# An antibody Fv against a RelE/StbE family toxin

The binder covers a surface where the start of the target's first helix, a patch of β-sheet and the C-terminal tail come together. The target is a type II toxin-antitoxin system mRNA interferase toxin of the RelE/StbE family, from Candidatus Collierbacteria. All structures and outcomes here are computed, and none has been checked by experiment.

Target sequence: MKITLSSKAERQYKSLGKAVQIITTKRIRDLGNGERIQEKKLSGYKDIFRTRVGDYRLVYKKTSTEVFIVLIGHRREIYRLLKDLF

Starting design: VH: EVQLQQSGAELVKAGASVKLSCPASGLTYNDYEMHWVKQRPEQGLEWIGRIYMQLLVTKFDPKFQGKATITADTSSNTAYLQLSSLTSEDTAVYYCARADDKPMDYWGQGTTLTVSS VL: DIQMTQSSSSFSVSLGDRVTITCKATEDIKKDVAWYQQKPGSAPRLLISGATTLRTGVPSRFSGSGSGKDYTLSITSLQTEDVATYYCQQSNKFPYTFGGGTKLEIK

In silico complex, binder last:
């Protein structure tokens, strides 16, 4: 699957500590390879999901052909980030 | 170069609806927001809402919920503003404006809407 | 909602003046402030984002400053083309809100 990051997600990724970046990169690659991961659908939206990466959350749109990474945020901030966008 | 080429002026009767368009040219990507801003004659700027073009999700000023609907066609990079149940209070210039992140860096020329009784 | 107040609706100014336009928010907006210039019959033009970041192509005589609730747009050595209405705008919380505008007029 094609993998794309939003400009916001790219900035959020760059602000992560290196250890979190490594785990996040692996999770994104697993999504692109079609790997089964533990994810929750974002209520009220088709094809939008979230998953955990340590204390962080990864929000993405996933279709049969692509994965678009929308947001990366700390669990304490993810609710606010979601409300600002959705 | 990004350009927003808004639709032409509209004269519409009170009670009707109108749909304004904002086709964007310059780049063909959807990771941006299109905002709509109202300016009544001789008055300031009022934010209506925006659509995130990549996901087609919207945010509105609560004052415009029920009045305004924002939609888009991602294949043509065009955003739309629909206004319903028009009154004289809706007579204004309506701008679309692009934002990559928070600031509105490219603006359309504005569409003048005149609502007649 | 966060209200944005520009203390003066107009200034009478002379060419070459230093002009200072202030904008006050009702709560801390964490430098999520943009400044726009609007001339009659034209769309607004972005001058400053993030309270201090000058937009590419905007003359260096424009500058922005401030933090918390209080923000300032400055023009050093006013030019004839700077005669316009200036708006501040916050983007810290929805709904986004504009100040009422400050119109510059030549004496």
């Amino acid at each position: 699957m094609k993998i794309t990051l939003s400009s916001k997600a790219e900035r959020q990724y760059k602000s992560l500590g290196k250890a979190v970046q490594i785990i996040t990169t692996k999770r994104i690659r697993d999504l692109g390879n079609g790997e089964r991961i533990q994810e929750k659908k974002l209520s009220g939206y088709k094809d939008i999901f979230r998953t955990r990466v340590g204390d962080y959350r990864l929000v993405y749109k996933k279709t049969s052909t692509e994965v678009f990474i929308v947001l990366i945020g700390h669990r304490r901030e993810i609710y606010r980030l979601l409300k600002d966008l959705f | 170069e990004v350009q927003l080429q808004q639709s032409g002026a509209e004269l519409v009767k009170a009670g009707a609806s109108v749909k304004l368009s904002c086709p964007a040219s310059g780049l063909t990507y959807n990771d941006y927001e299109m905002h709509w801003v109202k300016q009544r004659p001789e008055q300031g700027l009022e934010w209506i809402g925006r659509i995130y073009m990549q996901l087609l999700v919207t945010k509105f000023d609560p004052k415009f919920q029920g009045k305004a609907t924002i939609t888009a066609d991602t294949s043509s990079n065009t955003a739309y503003l629909q206004l319903s149940s028009l009154t004289s209070e809706d007579t204004a210039v309506y701008y679309c404006a692009r934002a990559d992140d928070k600031p509105m860096d490219y603006w359309g020329q504005g569409t003048t809407l005149t609502v007649s009784s | 909602d966060i209200q944005m107040t520009q203390s003066s609706s107009s200034f009478s100014v002379s060419l070459g003046d230093r002009v200072t336009i202030t904008c006050k928010a009702t709560e801390d907006i964490k430098k999520d402030v943009a400044w726009y210039q609007q001339k009659p019959g034209s769309a607004p033009r972005l001058l400053i984002s993030g309270a201090t970041t000058l937009r590419t192509g905007v003359p260096s005589r424009f500058s922005g400053s401030g933090s918390g609730k209080d923000y300032t747009l400055s023009i050093t050595s006013l030019q004839t083309e700077d005669v316009a209405t200036y708006y501040c705008q916050q983007s810290n919380k929805f709904p986004y809100t504009f100040g009422g505008g400050t119109k510059l007029e030549i004496k």

Numbering is sequential along each chain. Binder residues are marked heavy or light, and unmarked residues belong to the target.

In the starting model, CDR-H2 lies across K61, F68 and V70 on the sheet and reaches the tail, K83 to F86, which CDR-L3 also touches. CDR-H1 meets S6 and S7, while CDR-H3 pairs with K8 and R11 on the helix. Each design is built on the current lead and compared with it. The starting design holds that place until a variant improves on it.

## 1. Heavy Y52F

Variant heavy Y52F is predicted to behave as a severely compromised binder. In the current lead, this CDR-H2 tyrosine rests against L85. Phenylalanine keeps the ring and drops only the hydroxyl, yet the model can no longer place the antibody reliably. The hydroxyl may support the loop or suit a partly exposed position, but it shows no hydrogen bond to the target, so the contacts leave the loss unexplained.

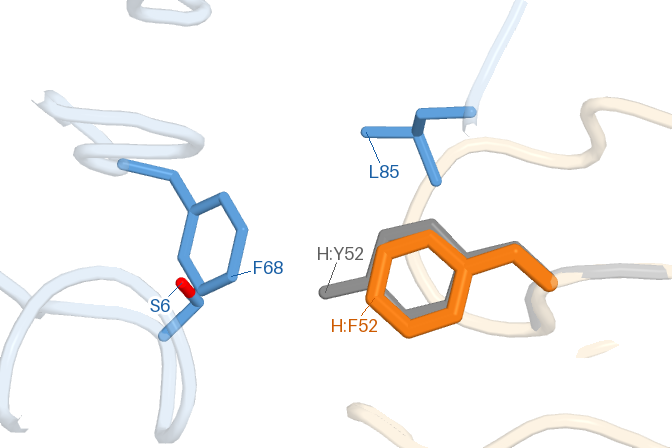
Heavy Y52F overlaid on the earlier design's pose, with the old side chain gray, the new one orange and target residues S6, F68 and L85 blue. Each close-up shows one of several predicted models, with close polar atoms joined by dashes; the text follows the consensus of the predictions, so the two can differ.

## 2. Heavy L55Q

The heavy L55Q variant is expected to be far less able to bind the target. The CDR-H2 leucine sits against K61, V70 and F86, bridging sheet and tail. With glutamine, no dependable binding geometry emerges. A polar amide is probably a poor match for this largely nonpolar patch.

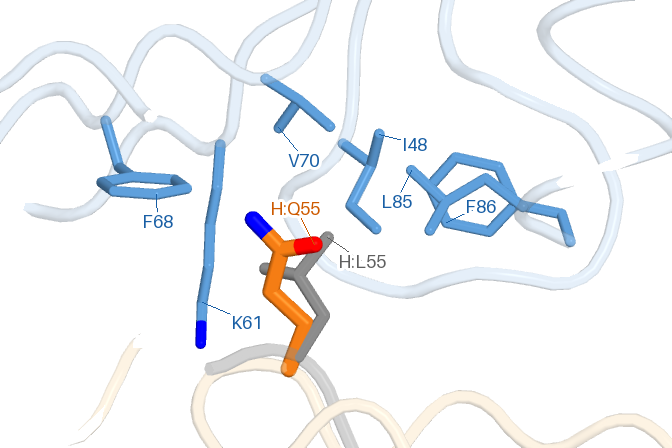
Heavy L55Q overlaid on the earlier design's pose, near I48, K61, F68, V70, L85 and F86.

## 3. Heavy Y52N

Should heavy Y52N be made, recognition of the target is predicted to deteriorate. The short asparagine only grazes L85, where tyrosine packed against it. Heavy L55 picks up contacts with F68 and L85, but heavy D101 loses its salt bridge to K8. The setback is smaller than with phenylalanine, which suggests that a polar group matters at this CDR-H2 position as well as bulk. Tyrosine supplies both.

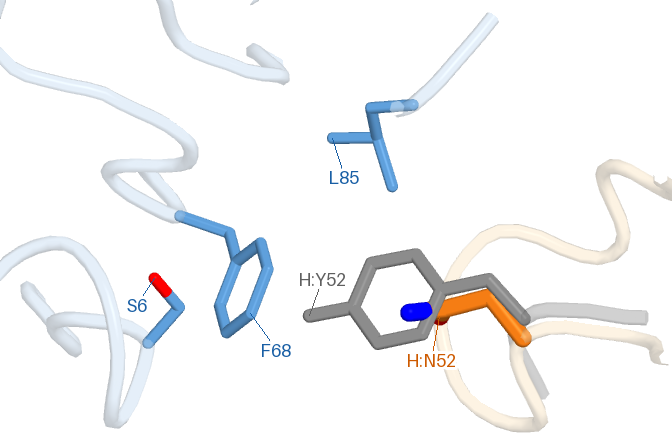
Heavy Y52N with target residues S6, F68 and L85.

## 4. Heavy L55F

Modelled engagement of the target by the heavy L55F variant persists essentially unchanged. Phenylalanine retains the leucine's contacts with K61, V70 and F86 and adds F68, while heavy D100 gains a salt bridge to R11. The patch appears to accept a larger hydrophobic side chain, but the added contacts bring no clear benefit, and the current lead keeps leucine.

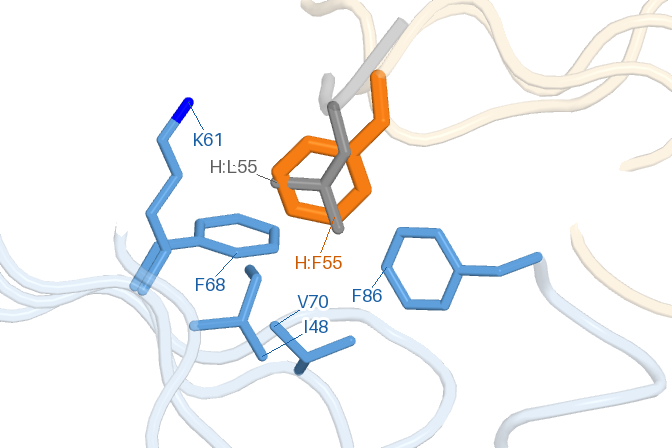
Heavy L55F among I48, K61, F68, V70 and F86.

## 5. Heavy Y52F and light F94H

There is reason to expect that heavy Y52F together with light F94H makes binding much weaker. In the current lead, heavy Y52 contacts L85 and light F94, in CDR-L3, leans on D84. The double variant has no reliable docked position. Heavy Y52F alone already has that effect, so this design says little about the histidine.

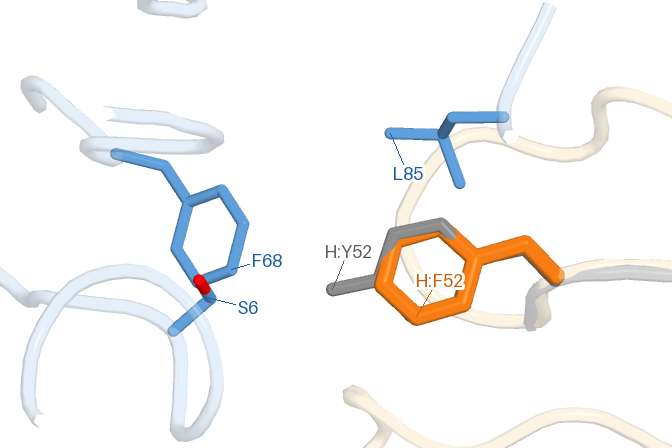
Heavy Y52F overlaid on the earlier design's pose, beside S6, F68 and L85.

## 6. Heavy L55T

Variant heavy L55T behaves in the calculations as a badly compromised binder. The leucine's packing against K61, V70 and F86 gives way to an uncertain complex. Threonine is shorter, branches close to the backbone and carries a hydroxyl. Taken with glutamine and phenylalanine, it suggests that this position needs a sizeable nonpolar side chain.

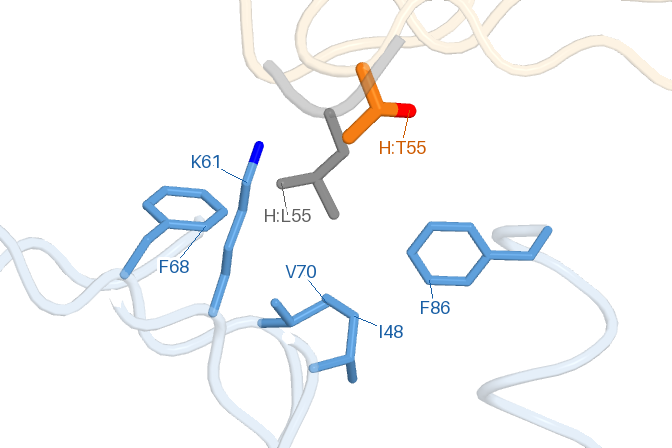
Heavy L55T with I48, K61, F68, V70 and F86.

## 7. Heavy D31E

The heavy D31E variant is predicted to leave the antibody much less able to bind. The CDR-H1 aspartate lies against S6 and hydrogen-bonds to both the side chain and backbone of S7, as acidic groups often do at the start of a helix. Glutamate keeps these interactions and adds packing against S7. Elsewhere, heavy L55 gains F68 and heavy D101 stops packing against R11.

Such modest changes do not account for so large a drop. One possibility is that the longer, more flexible side chain holds the loop less precisely against the helix.

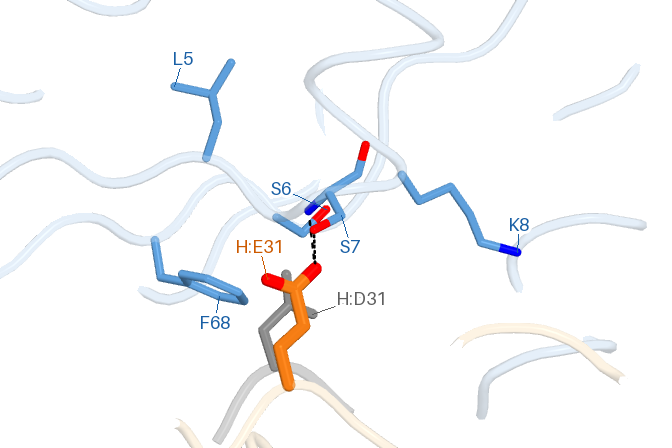
Heavy D31E beside L5, S6, S7, K8 and F68.

## 8. Heavy K59R

If heavy K59R is made, predicted recognition of the target deteriorates sharply. This CDR-H2 lysine donates a hydrogen bond to the K83 backbone and lies along D84. Arginine preserves the charge, but the model finds no convincing arrangement for the complex. Its broad guanidinium group may not fit where the compact amine does.

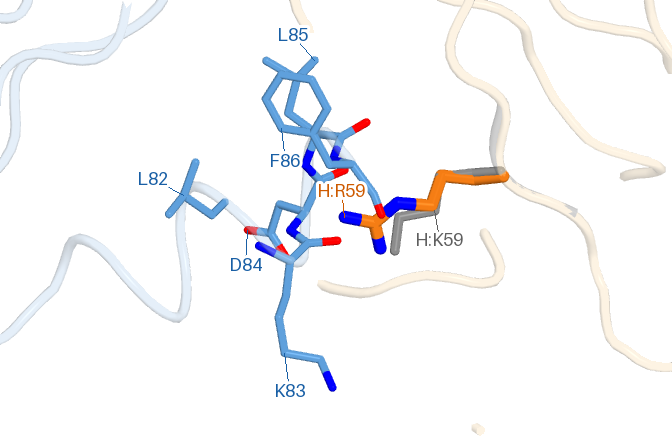
Heavy K59R overlaid on the earlier design's pose, next to L82, K83, D84, L85 and F86.

## 9. Heavy D31Y and heavy D101G

Engagement of the target by the variant carrying heavy D31Y and heavy D101G wanes steeply in the model. In CDR-H1, tyrosine gives up the aspartate's hold on S6 and S7, instead hydrogen-bonding to E66 and packing against F68. In CDR-H3, glycine trades salt bridges with K8 and R11 for a backbone hydrogen bond to R11.

CDR-H2 contacts change too. Heavy Q54 leaves F68 and bonds to K61 through its backbone, heavy L55 loses F86, and heavy R50 loses the D84 backbone. Removing both acids from the helix plausibly unsettles the whole interface, though neither substitution can be singled out.

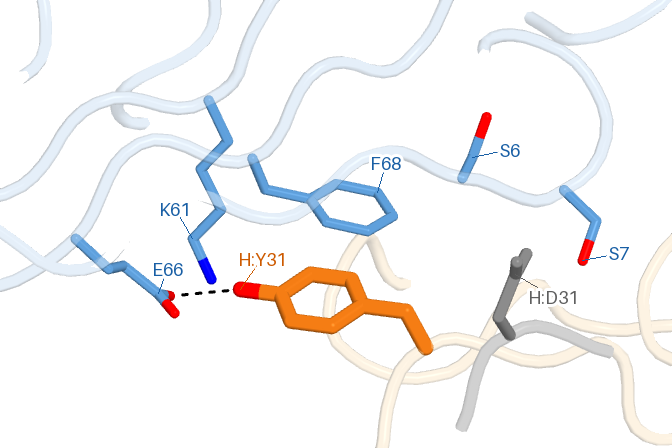
Heavy D31Y with S6, S7, K61, E66 and F68.

## 10. Heavy Q54P

Heavy Q54P can be expected to make binding far weaker. The CDR-H2 glutamine lies against the ring of F68, whereas the proline variant cannot be placed with confidence. Proline shortens the side chain and restricts the backbone, so it may distort the turn that also presents heavy L55.

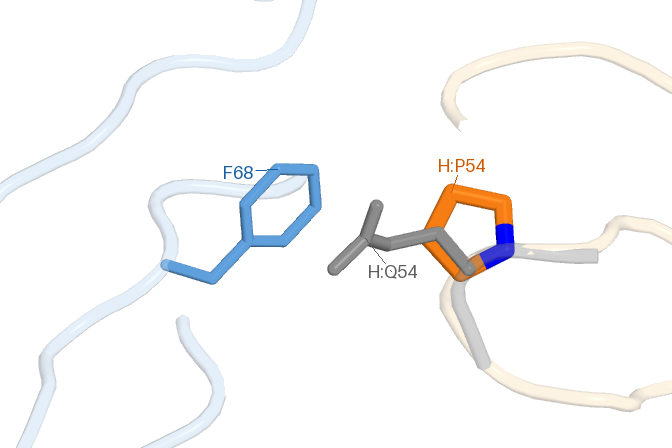
Heavy Q54P overlaid on the earlier design's pose, with F68.

## 11. Heavy K59V

Variant heavy K59V is computed to be a heavily compromised binder. Valine has neither the reach nor the amine that lysine uses to lie along D84 and bond to the K83 backbone, and the complex becomes poorly defined. Since arginine also fares badly, the position seems to need lysine's particular combination of length, slimness and charge.

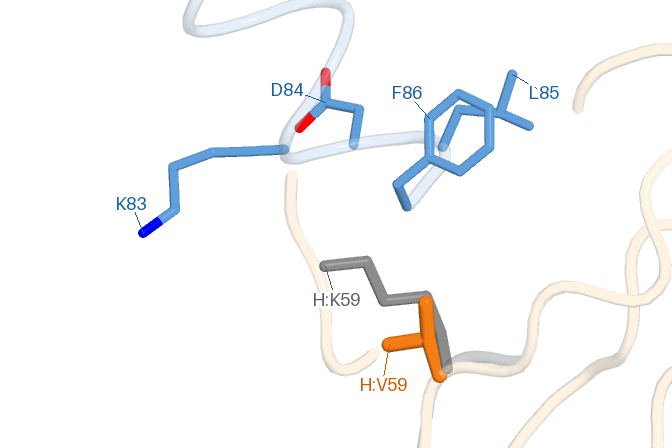
Heavy K59V overlaid on the earlier design's pose, near K83, D84, L85 and F86.

## 12. Heavy E33F

The heavy E33F variant is predicted to be better able to bind the target. The CDR-H1 glutamate makes no consistent target contact, while phenylalanine packs against L85. Replacing an unpaired charge with a ring beside this leucine probably gives it better nonpolar cover.

The gain comes even though heavy R50 loses its bond to the L85 backbone, and heavy D101 loses both its K8 salt bridge and its packing against R11. This design becomes the current lead.

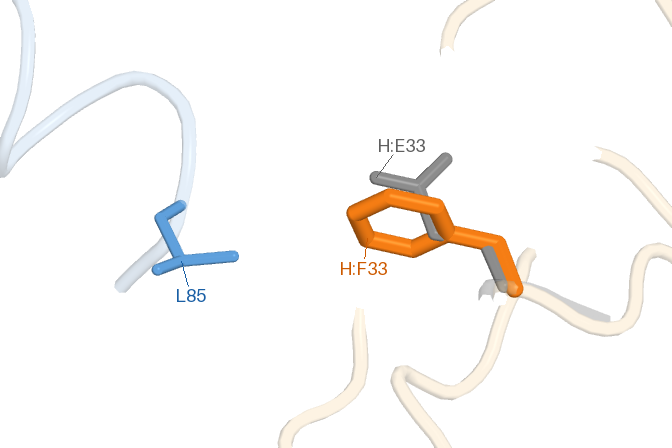
Heavy E33F with target residue L85.

## 13. Light F94H

Should light F94H be made, recognition of the target is expected to improve. Histidine packs against D84 just as phenylalanine did, and heavy R50 recovers its hydrogen bond to the L85 backbone. A smaller, polar ring in CDR-L3 may be a better neighbour for the aspartate and leave the arginine better placed. The poor result of design 5 therefore probably reflects heavy Y52F. Light F94H joins heavy E33F in the current lead.

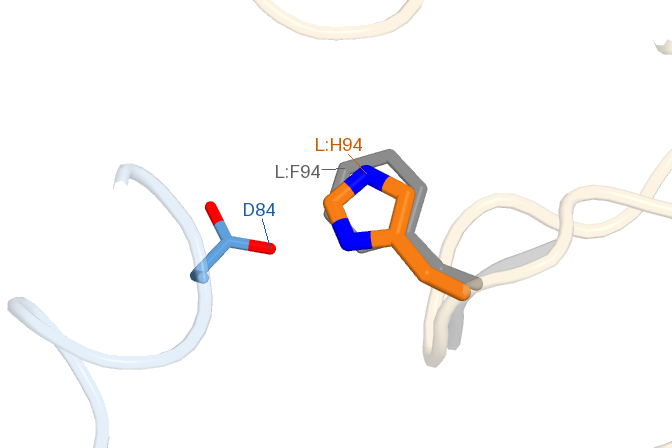
Light F94H beside D84.

## 14. Heavy R50I

Predicted engagement of the target by the heavy R50I variant falls away drastically. The arginine, at the base of CDR-H2, hydrogen-bonds to the backbone of D84 and L85. Isoleucine cannot donate such bonds, and no trustworthy pose remains. The exposed carbonyls at the end of the target's last helix likely favor a long, positively charged donor.

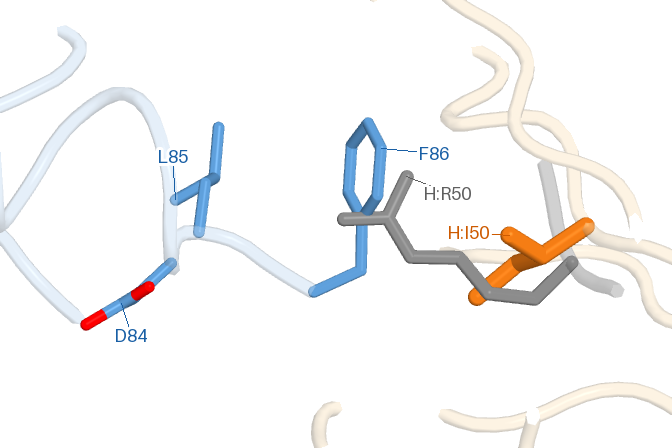
Heavy R50I with D84, L85 and F86.

## 15. Heavy Q54W and light H94R

There is reason to expect that heavy Q54W combined with light H94R makes binding much weaker. The current lead sets heavy Q54 against F68 and light H94 against D84. Tryptophan could in principle stack on F68, and arginine could pair with D84, but the model settles on no clear complex. Either larger side chain might crowd the interface, and their effects cannot be separated.

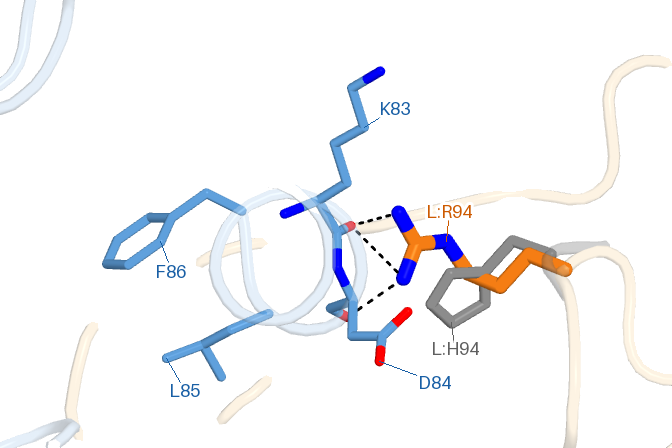
Light H94R overlaid on the earlier design's pose, near K83, D84, L85 and F86.

## 16. Heavy Y52D and heavy D101E

The variant with heavy Y52D and heavy D101E is predicted to behave as a severely compromised binder. Before the change, heavy Y52 packs against L85 and heavy D101 forms a salt bridge with R11. Afterwards, the antibody's placement is uncertain. A charge beside L85 is a plausible cause, given the other results at heavy position 52, but the longer CDR-H3 acid is not tested alone and may contribute.

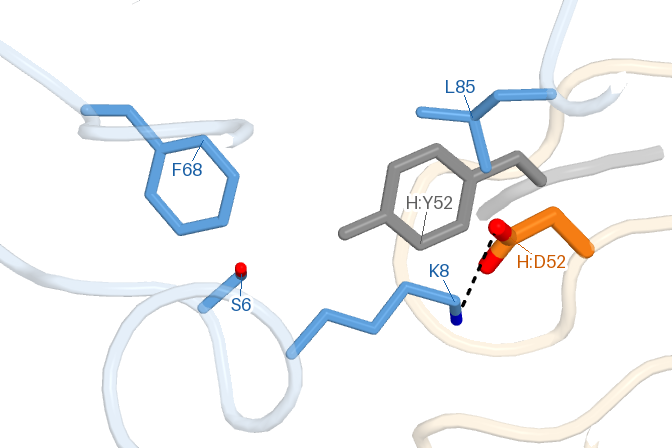
Heavy Y52D overlaid on the earlier design's pose, with S6, K8, F68 and L85.

## 17. Heavy Y29R and light L54R

The variant with heavy Y29R and light L54R is expected to be better able to bind the target. In CDR-H1, the tyrosine has no steady target contact, whereas arginine reaches the backbone of L5 and forms a hydrogen bond. Light position 54, in CDR-L2, makes no lasting contact as either leucine or arginine.

The new bond extends the interface onto the target's first strand and is a plausible source of the gain, although an indirect effect from the light chain cannot be excluded. Both substitutions pass into the current lead.

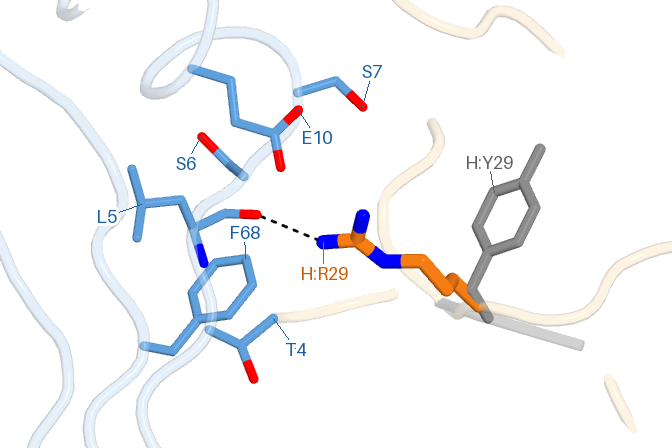
Heavy Y29R with T4, L5, S6, S7, E10 and F68.

## 18. Heavy D31F and heavy Y52K

Should heavy D31F and heavy Y52K be made together, recognition of the target is predicted to deteriorate greatly. Phenylalanine cannot reproduce the aspartate's hydrogen bonds to S7, and lysine replaces the ring against L85 with a flexible, charged chain. The model yields no credible bound arrangement. Both positions are sensitive to single substitutions, so either change could be responsible.

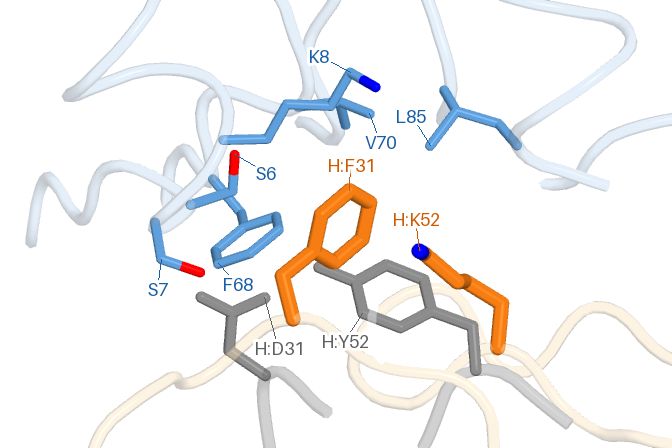
Heavy D31F and heavy Y52K with S6, S7, K8, F68, V70 and L85.

## What this target wants from a binder

The best design overall is design 17, which carries heavy Y29R, heavy E33F, light L54R and light F94H. Its interface is modelled with confidence, and it is predicted to bind far better than the starting design.

Final design: VH: EVQLQQSGAELVKAGASVKLSCPASGLTRNDYFMHWVKQRPEQGLEWIGRIYMQLLVTKFDPKFQGKATITADTSSNTAYLQLSSLTSEDTAVYYCARADDKPMDYWGQGTTLTVSS VL: DIQMTQSSSSFSVSLGDRVTITCKATEDIKKDVAWYQQKPGSAPRLLISGATTRRTGVPSRFSGSGSGKDYTLSITSLQTEDVATYYCQQSNKHPYTFGGGTKLEIK

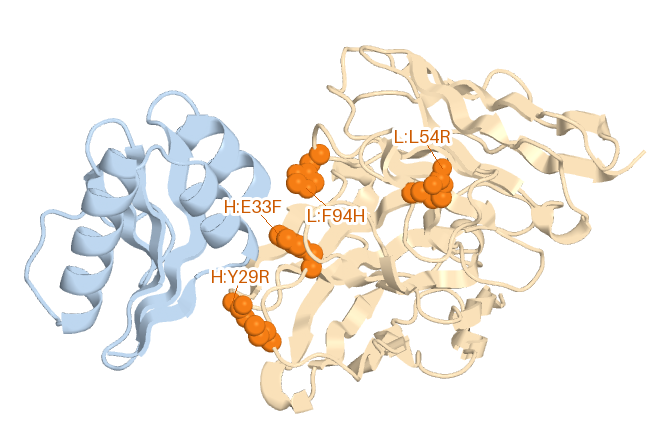
The whole final complex, with the target pale blue, the binder pale orange and the side chains that differ from the start shown as orange spheres.

At the target's tail, the predictions favor aromatic cover for L85 from heavy F33 and heavy Y52, with the tyrosine's hydroxyl retained. They favor arginine at heavy 50 and lysine at heavy 59 as donors to the backbone of K83, D84 and L85, and histidine over phenylalanine at light 94 beside D84. In the final model, heavy V57 and heavy K59 also pack against F86.

On the sheet, they favor a large hydrophobic side chain at heavy 55, either leucine or phenylalanine, against K61, V70 and F86, with heavy Q54 kept against F68. Near the first helix, they favor the short acid heavy D31 at S6 and S7. Heavy D101 pairs with R11 and heavy R29 bonds to the L5 backbone, though neither position is varied alone. The salt bridge to K8 appears dispensable.

The predictions argue against polar residues at heavy 55, proline at heavy 54, and removing the donors at heavy 50 and 59. Even conservative swaps at heavy 31, 52 and 59 are costly. The modelled gains come instead from changing residues that have no steady contact, and from tuning the ring beside D84, while the established anchors stay in place.